A nanobody against the Pks15/1 carrier domain

The surface this nanobody covers is a largely helical patch of leucines and alanines, with a methionine among them and charged and polar residues alongside. It belongs to the carrier domain of phenolphthiocerol synthesis polyketide synthase type I Pks15/1, from Mycobacterium bovis.

Target sequence: ELLVGLVCLQAAAVLGRPSAEDVDPDTEFGDLGFDSLTAVELRNRLKTATGLTLPPTVIFDHPTPTAVAEYVAQQM

Starting nanobody: QLQLVESGGGLVQAGGSLRLSCTASGSTAIMGWFRQGPGKEREFVAVIVTKTGATYYVDSVKGRFTISRDNAKNTLYLQMNSLKSEDTAVYYCAARSSEPGDRRDYWGKGTRVTVSS

Predicted starting complex, target first:
């Protein structure tokens, strides 16, 4: 839940939404309104936040906030 | 087993301040605070990443709450300023261990904060 909260906050910021509560963690990023550019921006934000090396494709490979959070948790 | 012990909750007047503490029994990768108000679902409040020191907050507390850590004491803090009645909740410390292979989130028992008008 900690990392899901972080991912949703970053996703909301990338989409220009006012609150992380508007980001359903089980909805696919494409359905949330992400495209190729915003997916890269989310990856970059998560890389900075965690200090991890994340593949540029991480948002495509793990296409929901929950899936990304699980992947990131495994790397920490 | 990572154990988390919160303290610092209490009754405070609106506009006042409180500082919550959470001591962890072991190494953490990420720590944070959640809260559950009366009749509401538990909500994310703030998080700090141990390695980078990066902090993130839910919008409703930005500018009023500050999350921080004391590495020497292995203690997480939440400084809550300009408290409002809607901040009334049980506040839970949460952490993920930095131990290899431990993928669980650990939770404290919570500390109650009541903000009176």
């Amino acid at each position: 839940e900690l990392l899901v909260g972080l991912v949703c906050l970053q996703a909301a910021a990338v989409l220009g939404r006012p609150s992380a509560e508007d980001v359903d963690p089980d909805t696919e990023f494409g359905d949330l309104g992400f495209d190729s550019l915003t997916a890269v921006e989310l990856r970059n934000r998560l890389k900075t936040a965690t200090g991890l090396t994340l593949p540029p494709t991480v948002i495509f490979d793990h296409p929901t906030p929950t899936a990304v959070a699980e992947y990131v948790a495994q790397q920490m | 087993q990572l154990q988390l012990v919160e303290s610092g909750g209490g009754l405070v007047q609106a506009g006042g301040s409180l500082r919550l503490s959470c001591t962890a029994s072991g190494s953490t990768a990420i720590m944070g605070w959640f809260r559950q108000g009366p009749g509401k679902e538990r909500e994310f409040v703030a998080v700090i990443v141990t390695k980078t020191g990066a902090t993130y907050y839910v919008d409703s507390v930005k500018g009023r709450f500050t999350i921080s850590r004391d590495n020497a004491k292995n203690t997480l803090y939440l400084q809550m300023n300009s408290l409002k009645s809607e901040d009334t909740a049980v506040y839970y410390c949460a952490a993920r261990s930095s131990e290899p292979g431990d993928r669980r989130d650990y939770w404290g028992k919570g500390t109650r904060v009541t903000v009176s008008s």

All structures and binding outcomes here are computed predictions, untested by experiment. Residues are numbered sequentially along each chain, not by an antibody scheme. Edits are always in the binder, and each trial is compared with the baseline, the best design so far.

Q: Binder K51 grazes target T50 and G51. Is K51R expected to increase affinity for the target?

A: No; about the same affinity is expected. R51 hydrogen-bonds to the backbone of target G51, and binder D59 meets target P18. A surface hydrogen bond competes with water, which may limit its worth. The baseline stays.

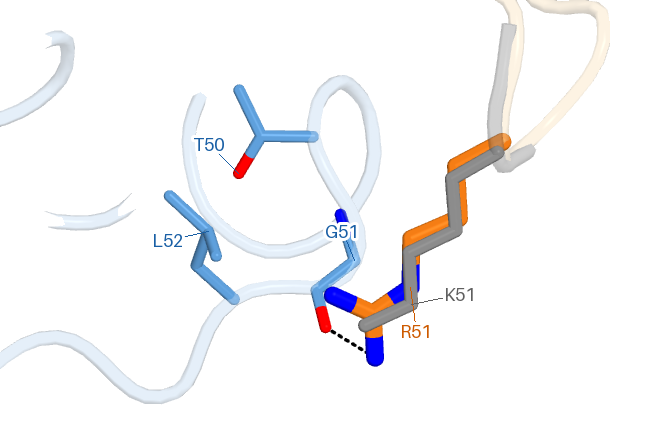
K51R beside target T50, G51 and L52, with the old side chain gray, the new one orange and target residues blue. The close-ups each come from a single predicted structure, whose polar contacts are dashed; a bond that most other predictions lack is treated as absent in the text.

Q: Binder G32 lightly touches target L2, and R103 rests against target Q74. With G32I and R103H, would the predicted complex be more or less stable?

A: Less stable, with no reliable placement of the binder. Isoleucine may crowd a space that glycine leaves open, but the edits cannot be judged separately. Neither is kept.

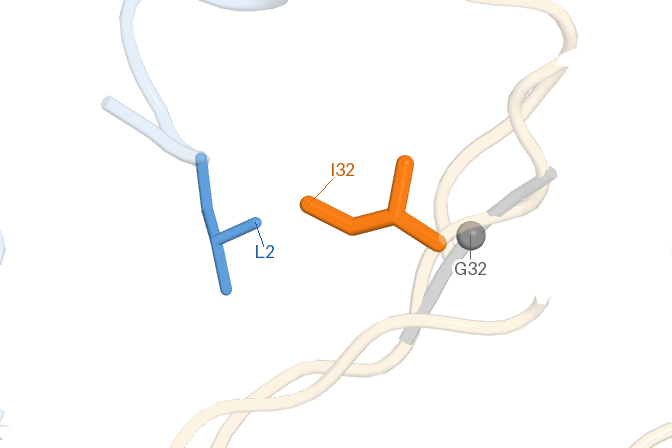
G32I with target L2.

Q: Binder A29, A94 and R103 lie against target M76, L2 and Q74, respectively. Does the A29M, A94F, R103N variant retain, exceed or fall short of the baseline's predicted binding?

A: It falls far short, and its position on the target is uncertain. Two alanines already in contact become much bulkier, so crowding is plausible, though no single edit can be blamed.

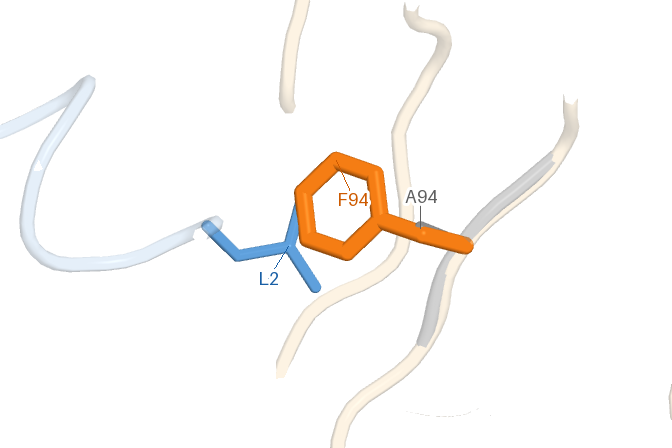
A94F with target L2, overlaid on the earlier design's pose.

Q: Binder V47 brushes target L2 and L6, and A95 brushes target L2. Do V47A and A95L give better predicted affinity than the baseline has?

A: No, poorer predicted affinity, without a dependable binding arrangement. Trimming position 47 may remove useful nonpolar surface, or leucine may fit badly at 95.

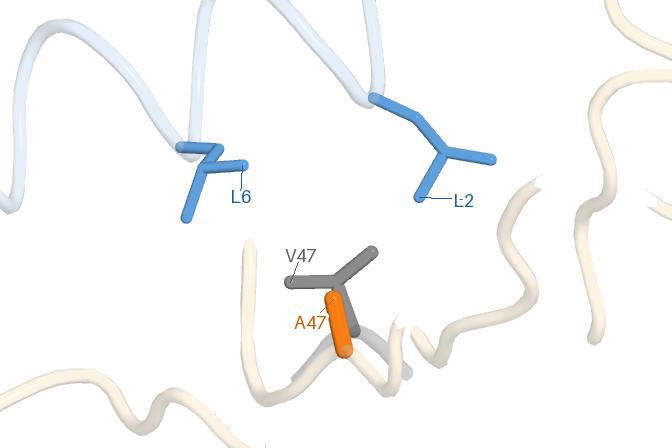
V47A with target L2 and L6.

Q: Binder V49 only just reaches target A49, T50 and M76. Is V49I expected to increase affinity?

A: Yes, a large increase is expected. I49 packs against target M76. Binder I30 gains target A73 and M76, and V47 gains target L6, while F34 loses target E1 and Y56 loses target Q10. One extra carbon probably fills a gap and seats the neighboring nonpolar side chains better. V49I enters the baseline.

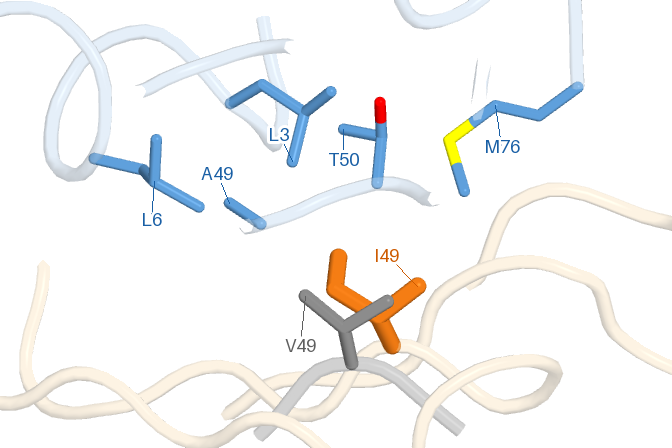
V49I among target L3, L6, A49, T50 and M76.

Q: Binder S98 and E99 make no lasting contact with the target. With S98P and E99R, would the modelled complex be more or less stable?

A: Much less stable. P98 grazes target M76, and R99 finds no steady partner. Binder V47 and W107 lose their packing on target L6 and L2, respectively, although D105 moves away from the like charge of target E70. Proline may reshape the loop, but the charge reversal is not separated from it. Both edits are dropped.

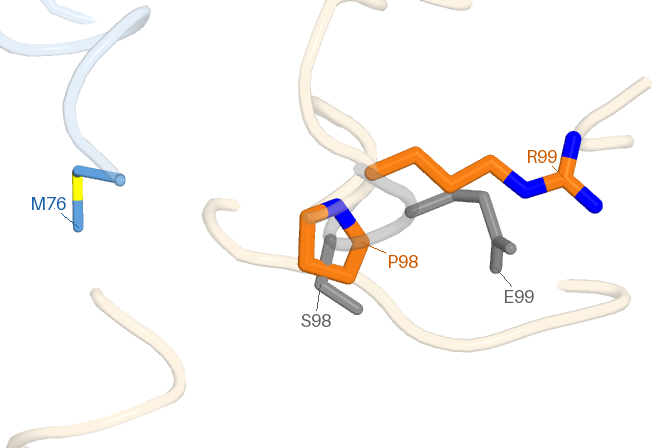
S98P and E99R with target M76.

Q: Binder R96 forms a salt bridge with target E70 and lies against A73, while binder R103 hydrogen-bonds to target Q74. Does the R96I, R103L variant retain, exceed or fall short of the baseline's predicted binding?

A: It falls far short. I96 meets target L2 and L3, and L103 meets target A73 and Q74, but both polar links disappear. Binder F34 gains target E1, V47 shifts from target L6 to L2, and A29 and I30 lose target M76 and A73, respectively. The new nonpolar contacts apparently cannot replace what is lost.

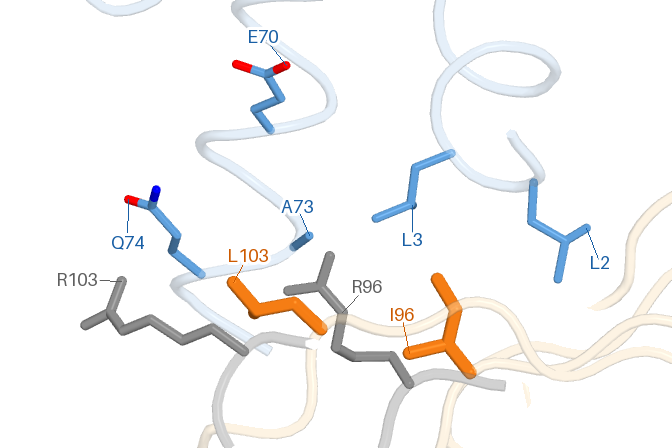
R96I and R103L with target L2, L3, E70, A73 and Q74.

Q: Neither T50 nor E99 of the binder touches the target consistently. Do T50V and E99R give better predicted affinity than the baseline has?

A: Yes, better predicted affinity. Neither new residue makes a steady contact, so the contacts do not explain the gain. Both edits join the baseline.

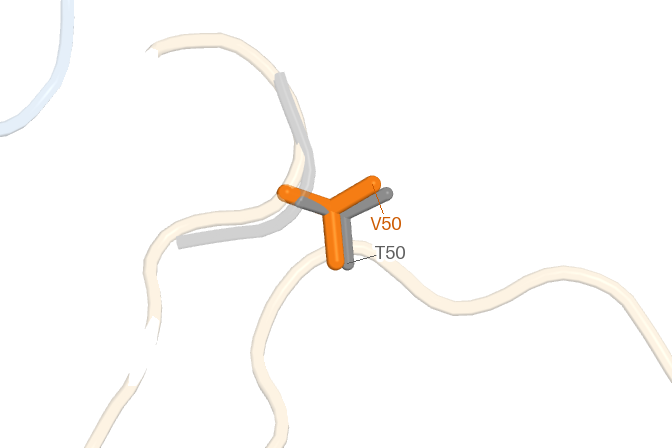
Binder edit T50V, with no target residue near enough to draw.

Q: Binder K51 skims target T50 and G51, S98 has no steady partner, and R103 rests on target Q74. Are K51R, S98P and R103N expected to increase affinity?

A: No; little change is expected. R51 adds faint contact with target L52 and M76, P98 grazes M76, and N103 keeps target Q74. Binder I49 loses target L6 and W107 loses target L2, while D105 leaves the like-charged target E70. Gains and losses may cancel, and the baseline stays.

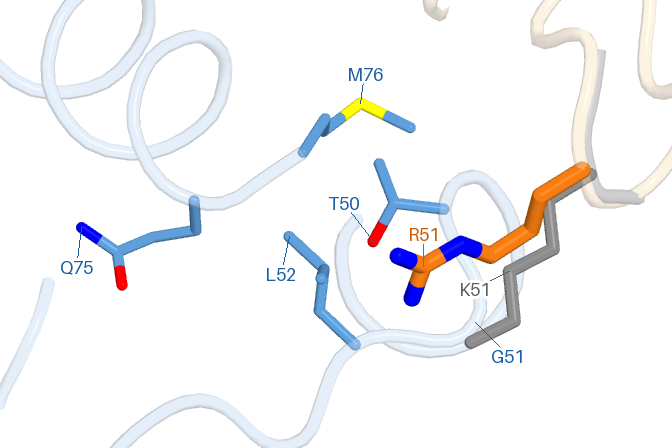
K51R with target T50, G51, L52, Q75 and M76.

Q: Binder Y56 packs against target L6 and A49, and A95 just reaches target L2. With Y56H and A95K, would the predicted complex be more or less stable?

A: Much less stable. H56 keeps both partners and hydrogen-bonds to the backbone of target A49, and K95 still grazes target L2. However, binder T52 loses its own bond to that backbone, and V47 and I49 lose target L6. Either the smaller ring or the long, charged lysine could unsettle the packing.

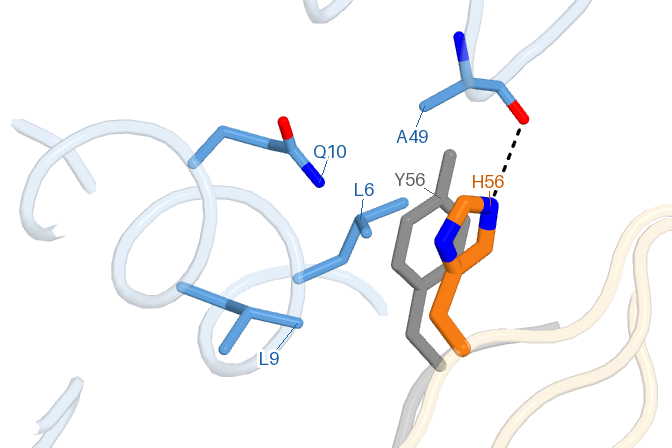
Y56H with target L6, L9, Q10 and A49.

Q: Binder Y56 covers target L6 and A49, and R103 contacts target Q74. Does the Y56H, R103Y variant retain, exceed or fall short of the baseline's predicted binding?

A: It falls far short, and no trustworthy pose emerges. Histidine at 56 now appears in two large losses, suggesting that it suits this nonpolar spot poorly, though neither trial tests it alone.

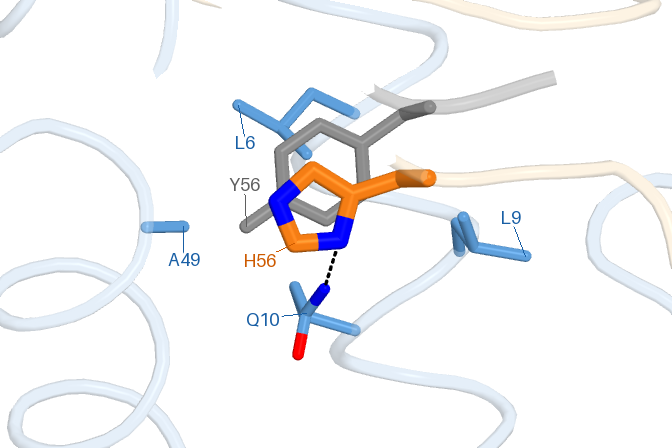
Y56H beside target L6, L9, Q10 and A49.

Q: Binder R96 pairs with target E70 and leans on A73, while binder R103 leans on target Q74. Do R96A and R103Y give better predicted affinity than the baseline has?

A: No, far poorer predicted affinity, with the binder's placement unresolved. Alanine cannot form the salt bridge, which is a likely cause, but tyrosine at 103 may contribute too.

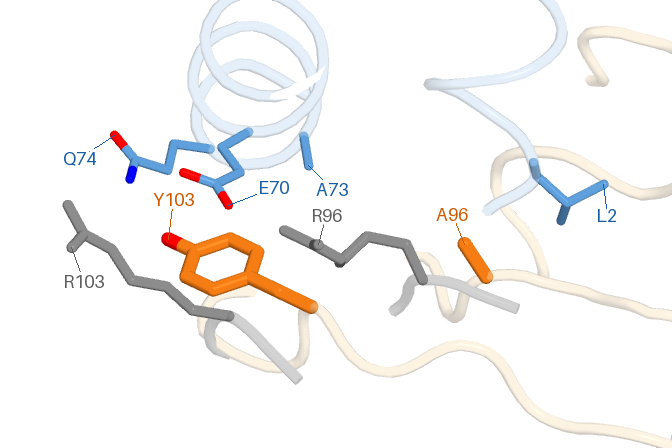
R96A and R103Y with target L2, E70, A73 and Q74.

Q: Binder K51 brushes target T50 and G51, A54 brushes target A49, and R103 packs against target Q74. Are K51R, A54S and R103N expected to increase affinity?

A: Yes, an increase is expected. R51 adds a light touch on target L52, S54 adds one on target T48, and N103 keeps target Q74. These small changes explain little. K51R and R103N earlier made no difference alongside S98P, so adding serine at 54 or omitting proline at 98 may matter. All three edits join the baseline.

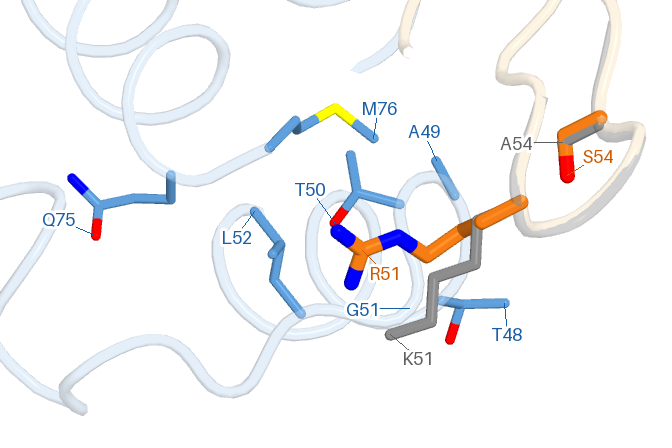
K51R and A54S with target T48, A49, T50, G51 and L52.

Q: Binder R96 still bridges to target E70 and rests on target A73. With R96I alone, would the modelled complex be more or less stable?

A: Much less stable. I96 turns to target L2 and L3, and binder A29, I30 and F44 lose target M76, A73 and L9, respectively. Binder F34 and V47 pick up target E1 and L2, and E43 nears the like-charged target E21. This isolates position 96: its salt bridge probably helps hold the whole binder in register.

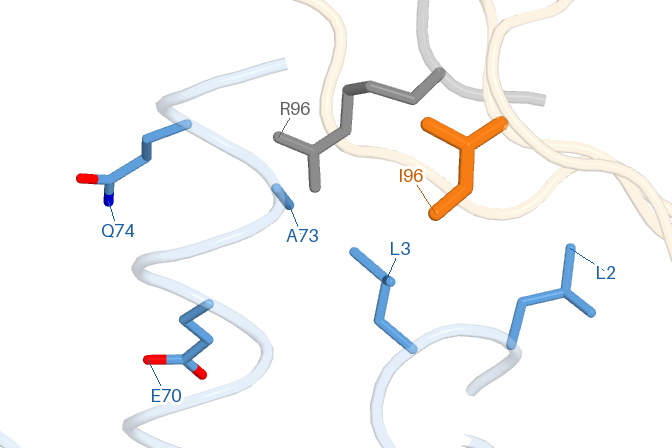
R96I with target L2, L3, E70, A73 and Q74.

Q: Binder R51 lightly touches target T50, G51 and L52. Does the R51M variant retain, exceed or fall short of the baseline's predicted binding?

A: It retains it. M51 packs against target G51, and binder A94 gains target L2. A positive charge seems unnecessary here, but with no clear gain, R51 stays.

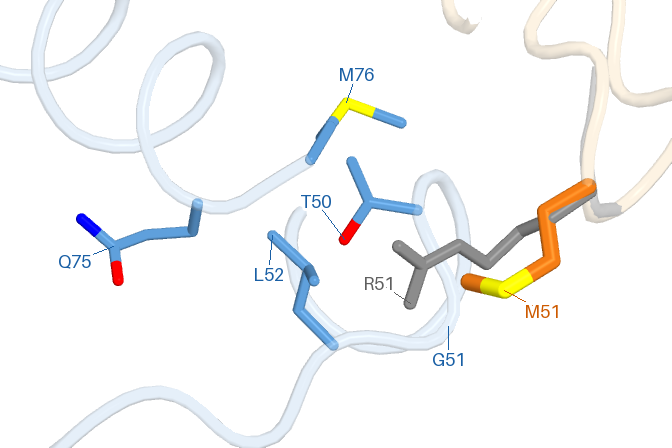
R51M with target T50, G51, L52, Q75 and M76.

Q: Binder A29 contacts target M76, I49 contacts target L6 and M76, and S54 grazes target T48 and A49. Do A29L, I49V and S54D give better predicted affinity than the baseline has?

A: No, far poorer predicted affinity, and the binder cannot be placed reliably. Undoing the valuable V49I edit probably contributes, though bulk at 29 or negative charge at 54 may add to the loss.

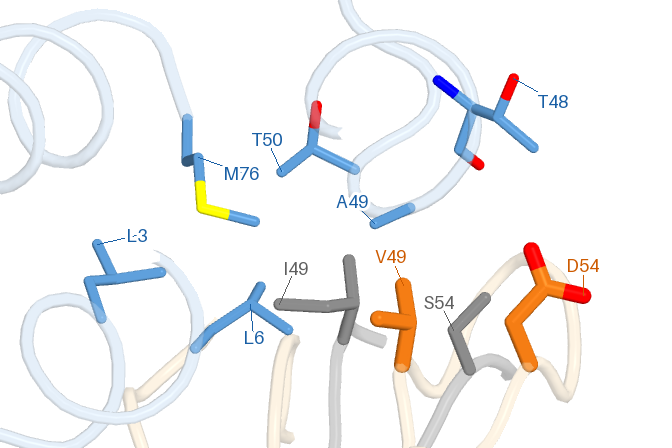
I49V and S54D with target L3, L6, T48, A49, T50 and M76.

Q: Binder Y56 lies against target L6 and A49. Is Y56M expected to increase affinity?

A: No; a large decrease is expected. M56 keeps target L6 but trades A49 for Q10. Binder A29, I30 and V47 lose target M76, A73 and L6, respectively. Binder S54 and F34 gain target A49 and E1, and E43 approaches target E21. A flexible chain probably cannot brace the interface as tyrosine's broad ring does. Y56 stays.

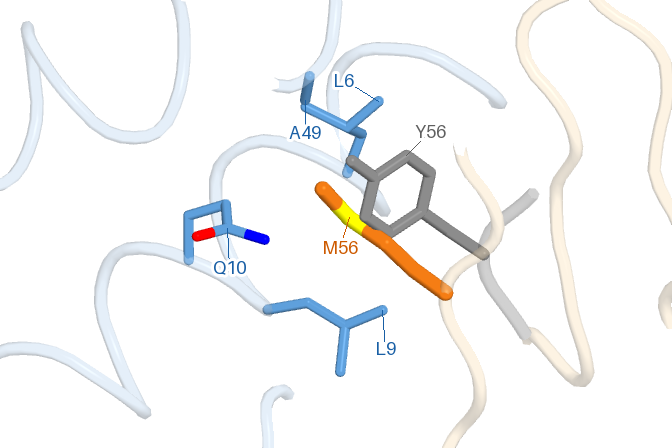
Y56M with target L6, L9, Q10 and A49.

The best design carries V49I, T50V, K51R, A54S, E99R and R103N. It is predicted to bind far better than the starting nanobody, with a confidently modelled interface.

Final sequence: QLQLVESGGGLVQAGGSLRLSCTASGSTAIMGWFRQGPGKEREFVAVIIVRTGSTYYVDSVKGRFTISRDNAKNTLYLQMNSLKSEDTAVYYCAARSSRPGDNRDYWGKGTRVTVSS

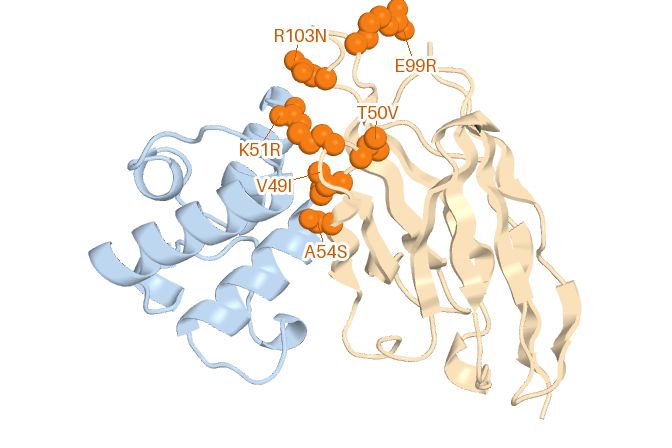
The final complex, with the target pale blue, the binder pale orange and side chains that differ from the start as orange spheres.

The predictions favor a closely fitted nonpolar cover over target L2, L3, L6 and M76. Isoleucine at binder position 49 gives the clearest gain, supported by A29, I30, F34, V47 and W107. They also favor tyrosine at 56, against target L6 and A49, and arginine at 96, paired with target E70. Further polar links, never edited directly, run from binder R42 and D105 to target E1, from T52 to the backbone of target A49, and from D59 to target S19.

Binder position 51 accepts lysine, arginine or methionine, and 103 can meet target Q74 with arginine or asparagine. V50, S54 and R99 are favored only as parts of combinations. The predictions argue against trading R96 for a nonpolar residue or Y56 for methionine. Less certainly, because the edits come in groups, they disfavor histidine at 56, aromatic rings at 103, alanine at 47, and added bulk at the small positions 29, 32, 94 and 95.